# Substitutions in a minibinder against an E. coli EAL domain-containing protein

The target is an EAL domain-containing protein from Escherichia coli, possibly just one domain of it.

Target sequence: MTMINVIKKAIVDDVFVPYFQPIICMNKQICVGCEILIRWSKPLPGITGAEQLISLAVSDGIIFSLTKIMMEKTARILGSVKEKIPQDFYISINVTPSCILNTHFEDACSMLMNPLMIFIKIIKLR

The site centers on a largely hydrophobic target strand, Pro18 to Cys25. Nearby lie a loop bearing Met26, a strand through Gln29 and Glu35, and a helical face including Ile77 and Val81. The 64-residue minibinder meets this surface mainly with its first helix and third strand.

Starting binder: MSKKKKELFPELAAASKEAKDGFVKFLRDAGFKVTVDDDDPDLYIDEDGDPMAEYELEVNLEKQ

Structure prediction before any mutation:
């Protein structure tokens, strides 16, 4: 099985999960947001790291599908605790130009923003 | 955190760790598994000139 076919099967098998890295504003001494990272819940043969996985997904044209999955899962996780999240809390998602130009990109962003309206007003897409 | 970065922001680095610990406690109280790989943050200045700390913590989607 090729590495890209391993990734495609992992999408079908729901193996990809978002991980969060908190971002602290040192002057305010609060967590103001987090960066979303692509991770996987079980080993993917031939895949050694996130950089390699993202490069393969971009080359094969499936990076938007992967990004959408991360947005959807992030929305579900944070939606379950939304009353405890600061109002100005932001999510930083790394996107490629092809993701931004995808006709479904705004819908994917709305999927993240709608369940979390209070804290999604600030999304760092760059 | 590298020794050189700590020397540049010692007071702010201490404050950022307290804020990070509070966020970690919040996530753990909500039932998330939080893995701490490195307690030294990446320090930088954002576009507005605010000093920021980004921690290499990973929040697992599966609740404890």
């Amino acid at each position: 099985m090729t590495m890209i076919n391993v990734i495609k099967k992992a999408i079908v098998d729901d193996v990809f999960v978002p991980y969060f890295q908190p971002i602290i504003c040192m002057n305010k001494q609060i967590c103001v947001g987090c960066e979303i990272l692509i991770r996987w819940s079980k080993p993917l043969p031939g895949i050694t790291g996130a950089e390699q996985l993202i490069s393969l997904a971009v080359s094969d044209g499936i990076i938007f599908s992967l990004t959408k999955i991360m947005m959807e899962k992030t929305a579900r996780i944070l939606g379950s605790v939304k009353e405890k999240i600061p109002q100005d809390f932001y999510i930083s998602i790394n996107v490629t130009p092809s993701c931004i130009l995808n006709t479904h990109f705004e819908d994917a962003c709305s999927m993240l923003m709608n369940p979390l309206m209070i804290f999604i007003k600030i999304i760092k897409l760059r | 955190m590298s020794k050189k970065k700590k020397e540049l922001f010692p007071e702010l680095a201490a404050a950022s760790k307290e804020a990070k610990d509070g966020f970690v406690k919040f996530l753990r109280d909500a039932g998330f598994k939080v893995t701490v790989d490195d307690d030294d943050p990446d320090l930088y200045i954002d576009e507005d000139g605010d000093p920021m700390a980004e921690y290499e913590l990973e929040v697992n989607l599966e609740k404890q």

All structures and binding outcomes here are computational estimates, and none has been measured. Each mutant is made from and compared with the parent sequence, the best design so far, which stays in place unless a mutant improves on it.

## Ala19Pro + Lys20Phe + Leu57Met

Problem: What comes of two helix substitutions and a methionine in the third strand?

Solution: Predicted binding is essentially unchanged. Pro19 adds target Ile30, Phe20 adds target Pro22, and Met57 makes a backbone hydrogen bond to target Phe20. Binder Ala53 loses target Met26, which may offset these gains.

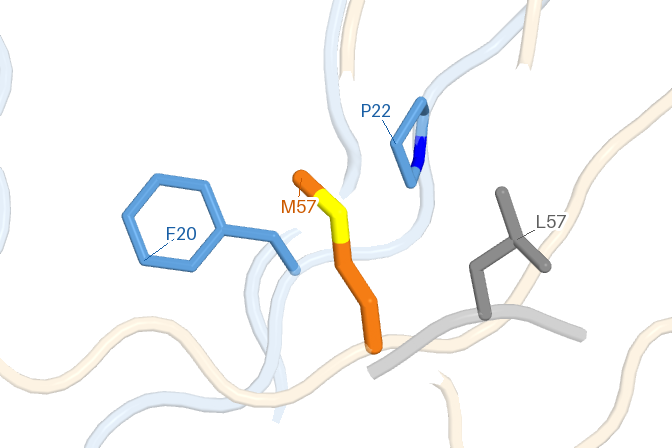
Leu57Met beside target Phe20 and Pro22, with the old side chain gray, the new one orange and target residues blue. Here and below, any dashes link polar atoms that lie close in one sampled model; the text follows the consensus of the predictions, so the two can differ.

## Pro51Val + Asn60Met

Problem: How does valine in the third strand fare alongside a loop methionine?

Solution: This is a poorer predicted binder, with no reliable docking arrangement. Pro51 lay against target Met26 and Asn27, hydrogen-bonding to the Met26 backbone, while Asn60 had no lasting contact. Proline's rigidity may help position the strand.

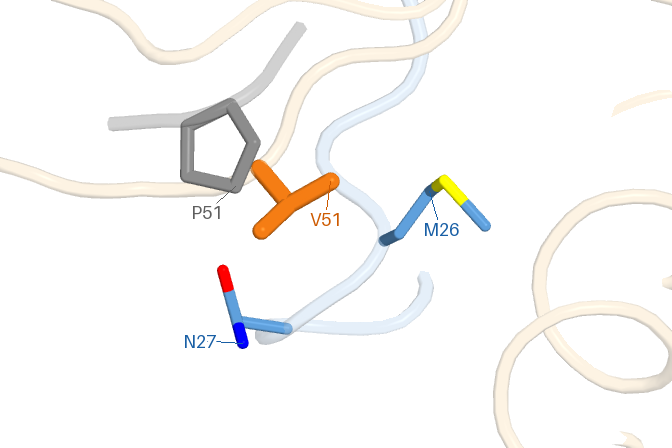
Pro51Val with target Met26 and Asn27.

## Ser16Tyr + Met52Phe + Leu57Met

Problem: What happens when two aromatic rings accompany Met57?

Solution: The mutant is far less likely to bind, by the model, which cannot place it confidently. Ser16 sat against target Ile24, and Met52 against target Ile23 and Cys25. Either ring could be too bulky for its position.

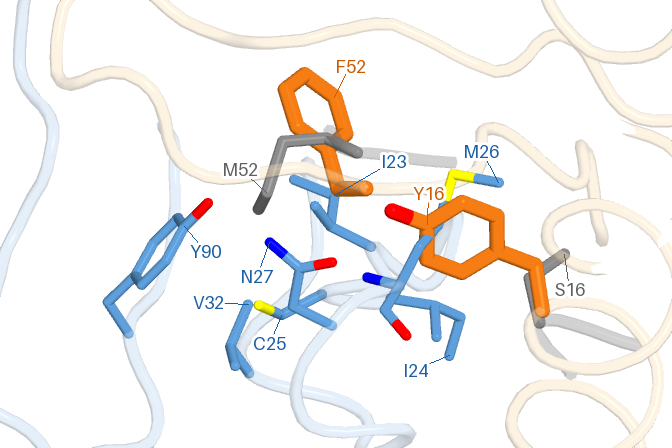
Met52Phe and Ser16Tyr, overlaid on the parent's pose, near target Ile23, Ile24 and Cys25.

## Ala53Ile + Glu54Gln + Asn60Ser

Problem: What follows from enlarging position 53, neutralizing 54 and shortening 60?

Solution: Predicted binding is reduced, and the pose is uncertain. Glutamine removes a likely repulsion from target Glu35, but Ala53, which hydrogen-bonded to the backbone of target Ile24, may leave little room for a branched replacement.

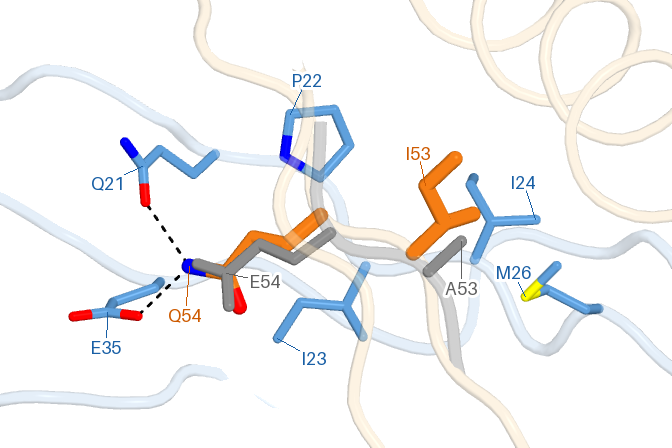
Glu54Gln and Ala53Ile near target Ile23, Ile24, Met26 and Glu35.

## Lys20Met + Glu56Arg

Problem: Does moving a positive charge from helix to strand matter?

Solution: Predicted binding stays about level. Arg56 rests more fully on target Gln21 than glutamate did, but Met20 only grazes target Ile24, which lysine leaned on. Elsewhere, binder Met52 gains target Val32 and binder Phe23 loses target Phe89.

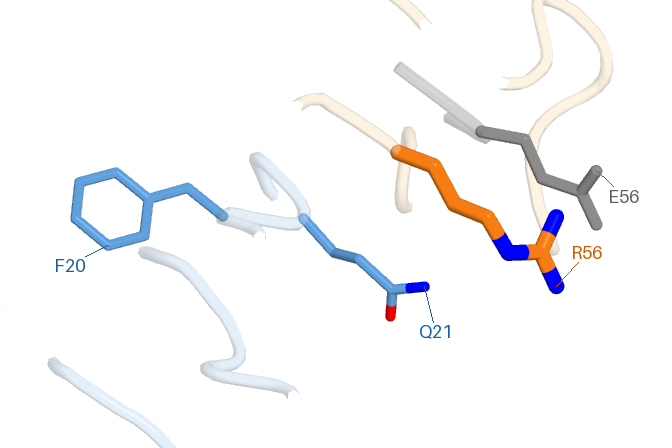
Glu56Arg beside target Phe20 and Gln21.

## Glu54Asn + Leu61Arg

Problem: What do a neutral strand residue and a charged loop residue do together?

Solution: The mutant is expected to be a weaker binder and finds no dependable pose. Leu61 touched target Pro18, Lys73 and Ile77. Arginine may suit that partly greasy, partly positive patch poorly, outweighing any relief from removing the charge near target Glu35.

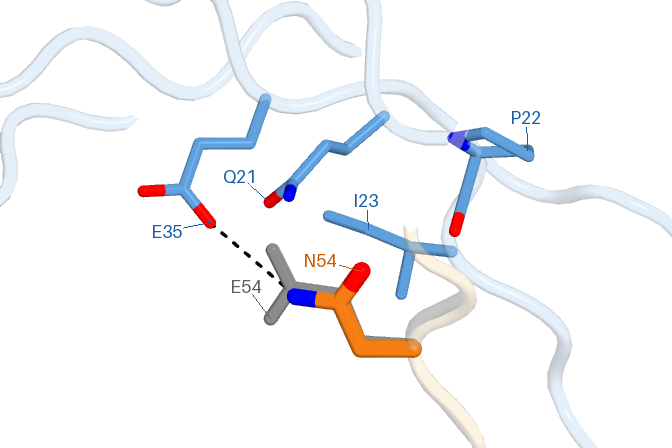
Glu54Asn near target Gln21, Ile23 and Glu35.

## Glu56Asn + Leu57Met

Problem: How does the third strand respond to neighboring asparagine and methionine?

Solution: Predicted binding is improved, and this mutant becomes the parent sequence. Asn56 still skims target Gln21, and Met57 still covers target Pro22. Farther along, binder Val59 gains a backbone hydrogen bond to target Phe20, Leu61 reaches that same residue, and Glu58 meets target Leu37. The strand may settle better, though neither substitution is tested alone.

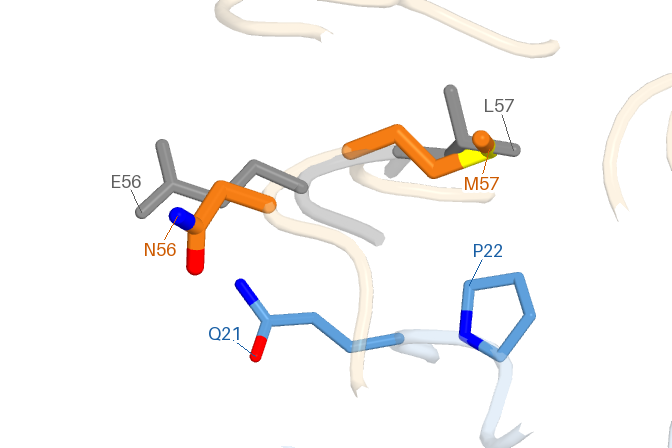
Leu57Met and Glu56Asn with target Gln21 and Pro22.

## Met52Leu + Met57Phe + Asn60Ser

Problem: What results from replacing both strand methionines and a loop asparagine?

Solution: This is a much poorer predicted binder, lacking a credible pose. The methionines covered target Ile23, Cys25 and Pro22, and their flexibility may help them fit. In this parent, Asn60 also hydrogen-bonds to target Tyr19, so any of the substitutions could matter.

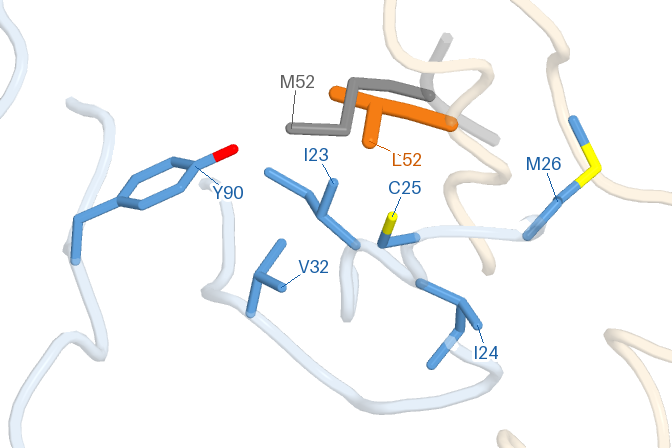
Met52Leu near target Ile23, Cys25 and Val32.

## Ala15Lys + Ala19Pro + Phe26Ile

Problem: How do three substitutions along the first helix play out?

Solution: The mutant is expected to be a much stronger binder and takes over as the parent sequence. Pro19 adds target Ile30 to Ile24 and Gln29. Ile26 keeps target Lys84 and adds Val81, while Lys15, like alanine, only brushes target Gln29. Binder Phe23 also reaches target Phe20.

Better hydrophobic fit along the helix plausibly outweighs the loss of binder Glu58's salt bridge to target Arg39 and Val59's backbone bond. Pro19 appeared earlier in a mutant with no net gain, so it cannot take sole credit.

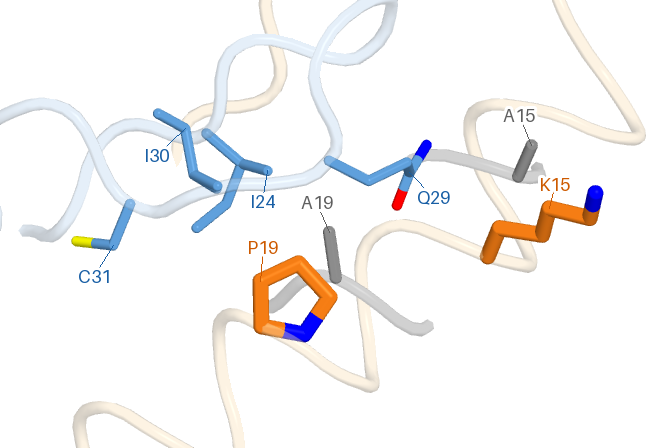
Ala19Pro and Ala15Lys near target Ile24, Gln29 and Ile30.

## Phe9Tyr + Lys15Phe

Problem: What is the effect of a loop tyrosine and a helix phenylalanine?

Solution: Predicted binding is sharply reduced. Phe9 touched target Met26, but neither new ring holds a contact. Binder Leu43 also loses that methionine, and Leu12 its hydrogen bond to target Gln29, suggesting that this end of the interface loosens.

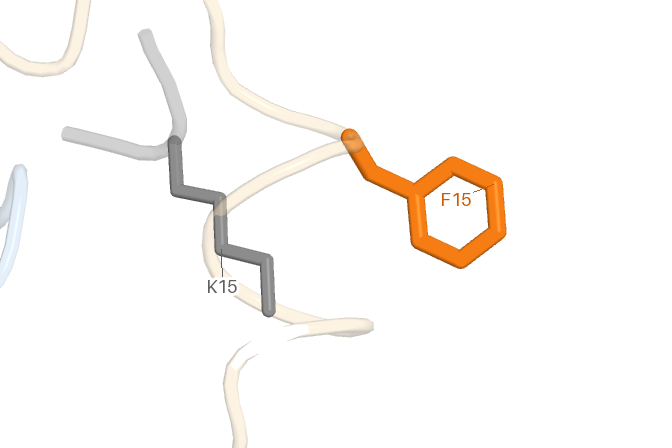
Lys15Phe, with the parent overlaid on the new pose and no target residue close enough to draw.

## Phe23Tyr + Val59Ala

Problem: What happens with an added hydroxyl in the helix and a smaller strand residue?

Solution: By the model, binding becomes far less likely, and the pose shifts. Phe23 nestled among target Phe20, Pro22, Cys31, Ile85 and Phe89, whereas tyrosine keeps only Pro22 and Cys31. A hydroxyl is probably costly in so oily a pocket. Ala59 also has less hold on target Phe20 than valine did.

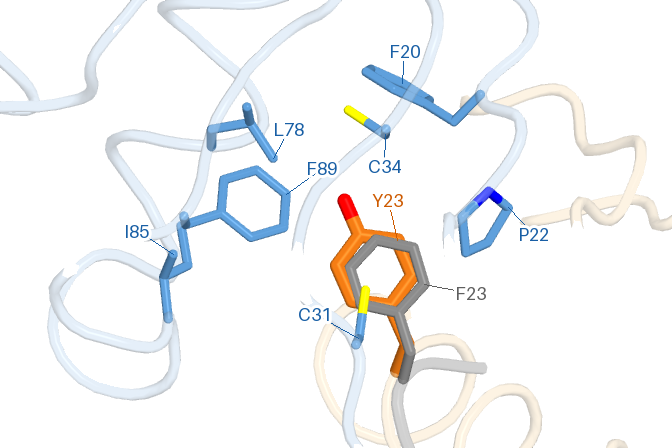
Phe23Tyr among target Phe20, Pro22, Cys31, Ile85 and Phe89.

## Thr35Glu + Glu54Lys

Problem: What comes of adding a charge to the first strand and reversing one in the third?

Solution: This is a better predicted binder and the new parent sequence. Lys54 keeps its contacts with target Gln21 and Ile23, and forms a salt bridge with target Glu35 where like charges had been close. That is the likely cause, since binder position 35 stays off the target, although the two substitutions are not separated.

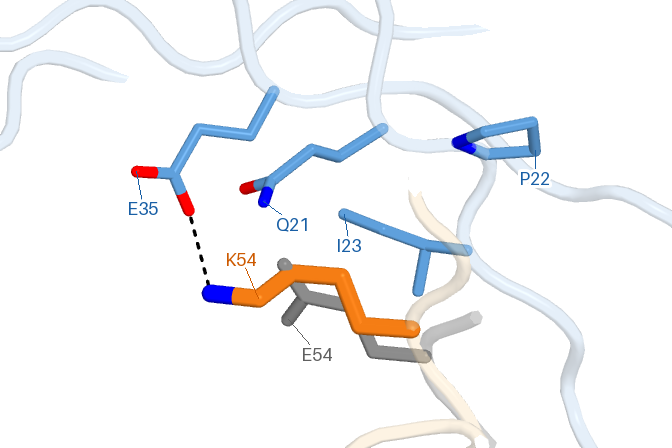
Glu54Lys with target Gln21, Ile23 and Glu35.

## Asp38Pro + Ala53Ile

Problem: How does isoleucine at 53 fare when paired with a loop proline?

Solution: A much weaker binder is expected. Ile53 keeps the backbone bond to target Ile24 and adds packing there, while binder Val59 loses target Ile77. Position 38 makes no lasting contact either way. These contacts do not explain so large a drop.

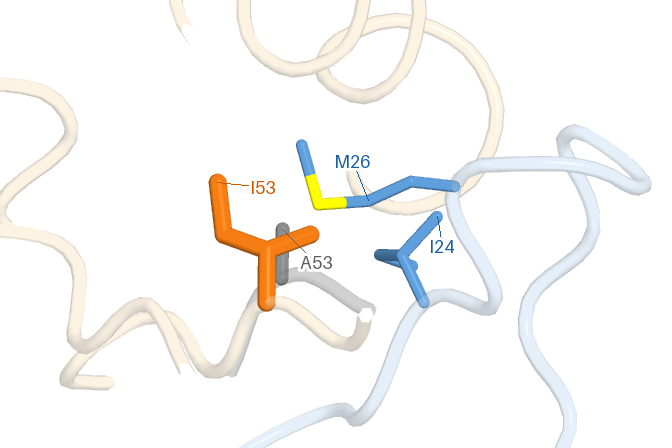
Ala53Ile beside target Ile24 and Met26.

## Lys54His + Tyr55Lys

Problem: What if the strand's lysine moves along by one place, leaving histidine behind?

Solution: Predicted binding falls steeply, and no convincing pose emerges. Mostly neutral histidine is unlikely to preserve the salt bridge to target Glu35, and lysine lacks the ring that Tyr55 laid over target Pro22 and Ile24.

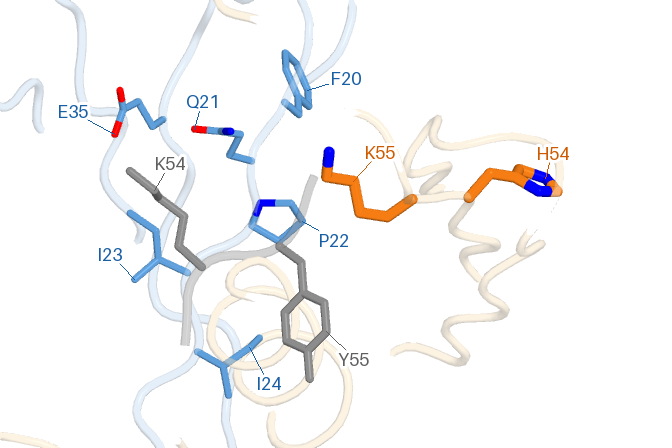
Lys54His and Tyr55Lys, overlaid on the parent's pose, near target Pro22, Ile24 and Glu35.

## Phe32Glu + Tyr44Val + Met52Ile

Problem: What follows when two aromatics and a methionine are replaced?

Solution: The model makes this mutant far less likely to bind and leaves its placement unresolved. Glutamate is a poor chemical match for target Ile77, which Phe32 touched. Branched Ile52 may fit target Ile23 and Cys25 badly, while Tyr44, only just touching target Ile23, may matter more to the fold.

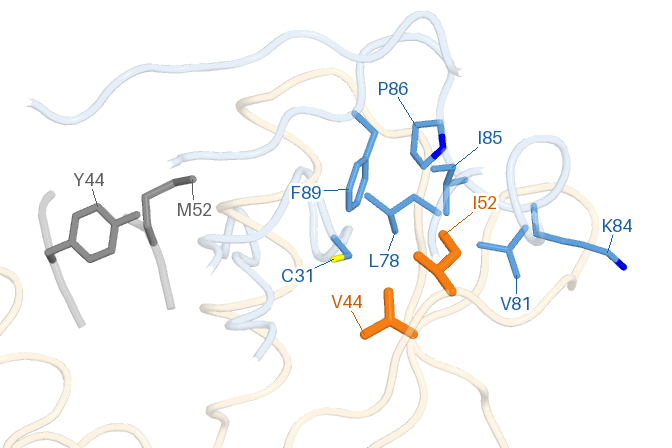
Met52Ile and Tyr44Val, overlaid on the parent's pose, with target residues including Cys31, Val81, Ile85 and Phe89.

## Leu43Lys + Ala53Ile + Asn60Asp

Problem: How do two new charges combine with isoleucine at 53?

Solution: The result is a much poorer predicted binder. Lys43 gives up leucine's contact with target Met26, Ile53 keeps alanine's contacts, and Asp60 stays clear. Binder Leu12 and Ser16 lose their hydrogen bonds to target Gln29, and a new salt bridge from binder Glu47 to target Lys121 apparently cannot compensate.

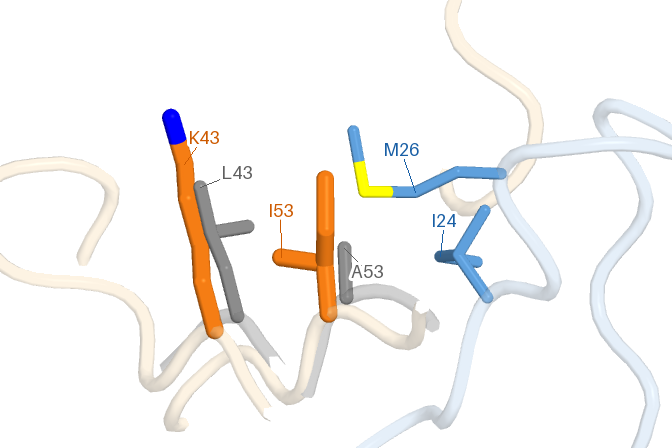
Ala53Ile and Leu43Lys near target Ile24 and Met26.

## Leu27Met + Tyr55Arg

Problem: What do methionine in the helix and arginine in the third strand bring?

Solution: Predicted binding is greatly reduced. Arg55 keeps the backbone bond to target Pro22 but no longer lies on its ring. Met27 settles on target Val81, yet binder Ser16 loses target Ile24 and the helix's hydrogen bonds to target Gln29 disappear. Tyrosine may help keep helix and strand seated together.

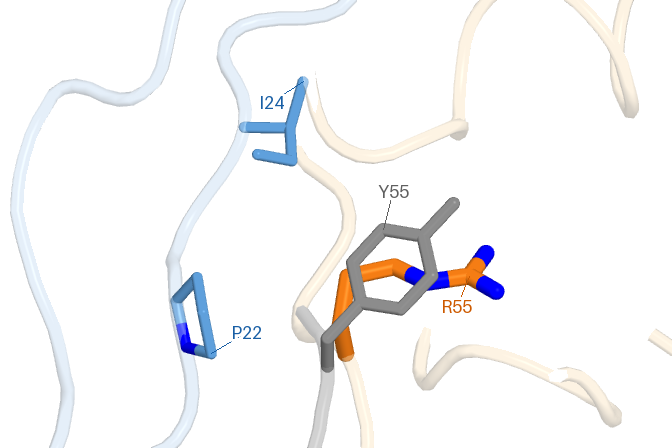
Tyr55Arg with target Pro22 and Ile24.

## Phe32Lys + Val59Ile

Problem: What happens with a loop lysine and a slightly larger strand residue?

Solution: The mutant is expected to be a weaker binder. Lys32 only glances target Ile77 and Ser80, while Ile59 keeps target Phe20 but loses Ile77. Thinner hydrophobic cover on that isoleucine is a plausible cause.

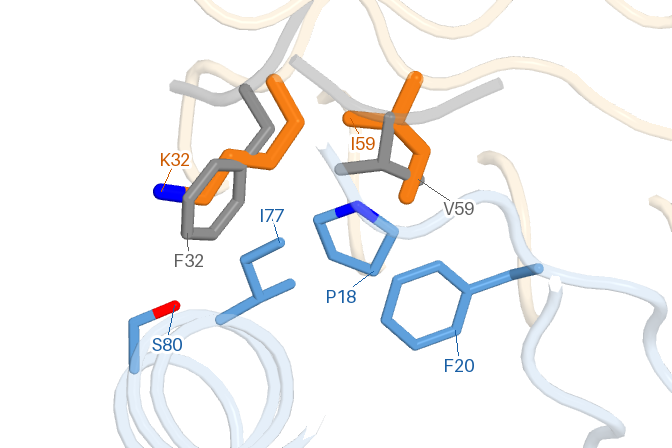
Val59Ile and Phe32Lys near target Phe20, Ile77 and Ser80.

## What this target wants from a binder

The best design carries Ala15Lys + Ala19Pro + Phe26Ile + Thr35Glu + Glu54Lys + Glu56Asn + Leu57Met. It is a far better predicted binder than the starting design, with a confidently modelled interface.

Final binder: MSKKKKELFPELAAKSKEPKDGFVKILRDAGFKVEVDDDDPDLYIDEDGDPMAKYNMEVNLEKQ

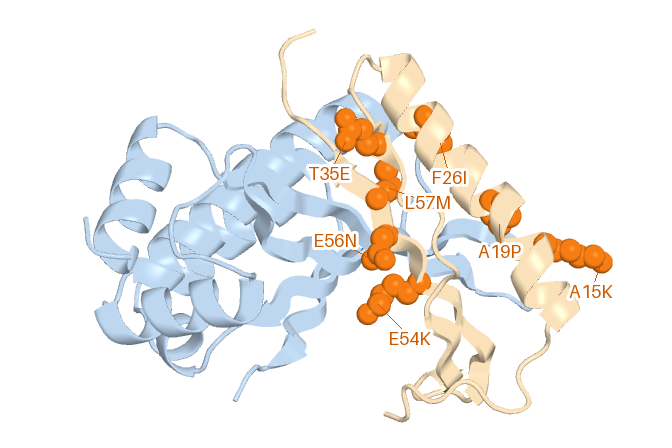
The final complex, with the target pale blue, the binder pale orange and side chains that differ from the start as orange spheres.

The predictions favor a binder strand that pairs with the target's backbone, through binder Pro51, Ala53, Tyr55 and Met57 opposite target Met26, Ile24, Pro22 and Phe20. Along it they favor flexible methionines at 52 and 57, a small residue at 53, a positive charge at 54 facing target Glu35, an aromatic ring at 55, and Asn56, which finally hydrogen-bonds to target Gln21.

Around this strand they favor hydrophobic packing: binder Phe23 in the pocket by target Phe89, Pro19 against target Ile30, Ile26 on target Val81, Leu43 on target Met26, and Phe32, Val59 and Leu61 around target Ile77. Binder Leu12 and Ser16 hold the helix against target Gln29.

They disfavor a hydroxyl at binder position 23, charges at 32, 43, 55 or 61, and bulk at 16 or 53. Because every mutant combines substitutions, these preferences for individual positions remain inferences.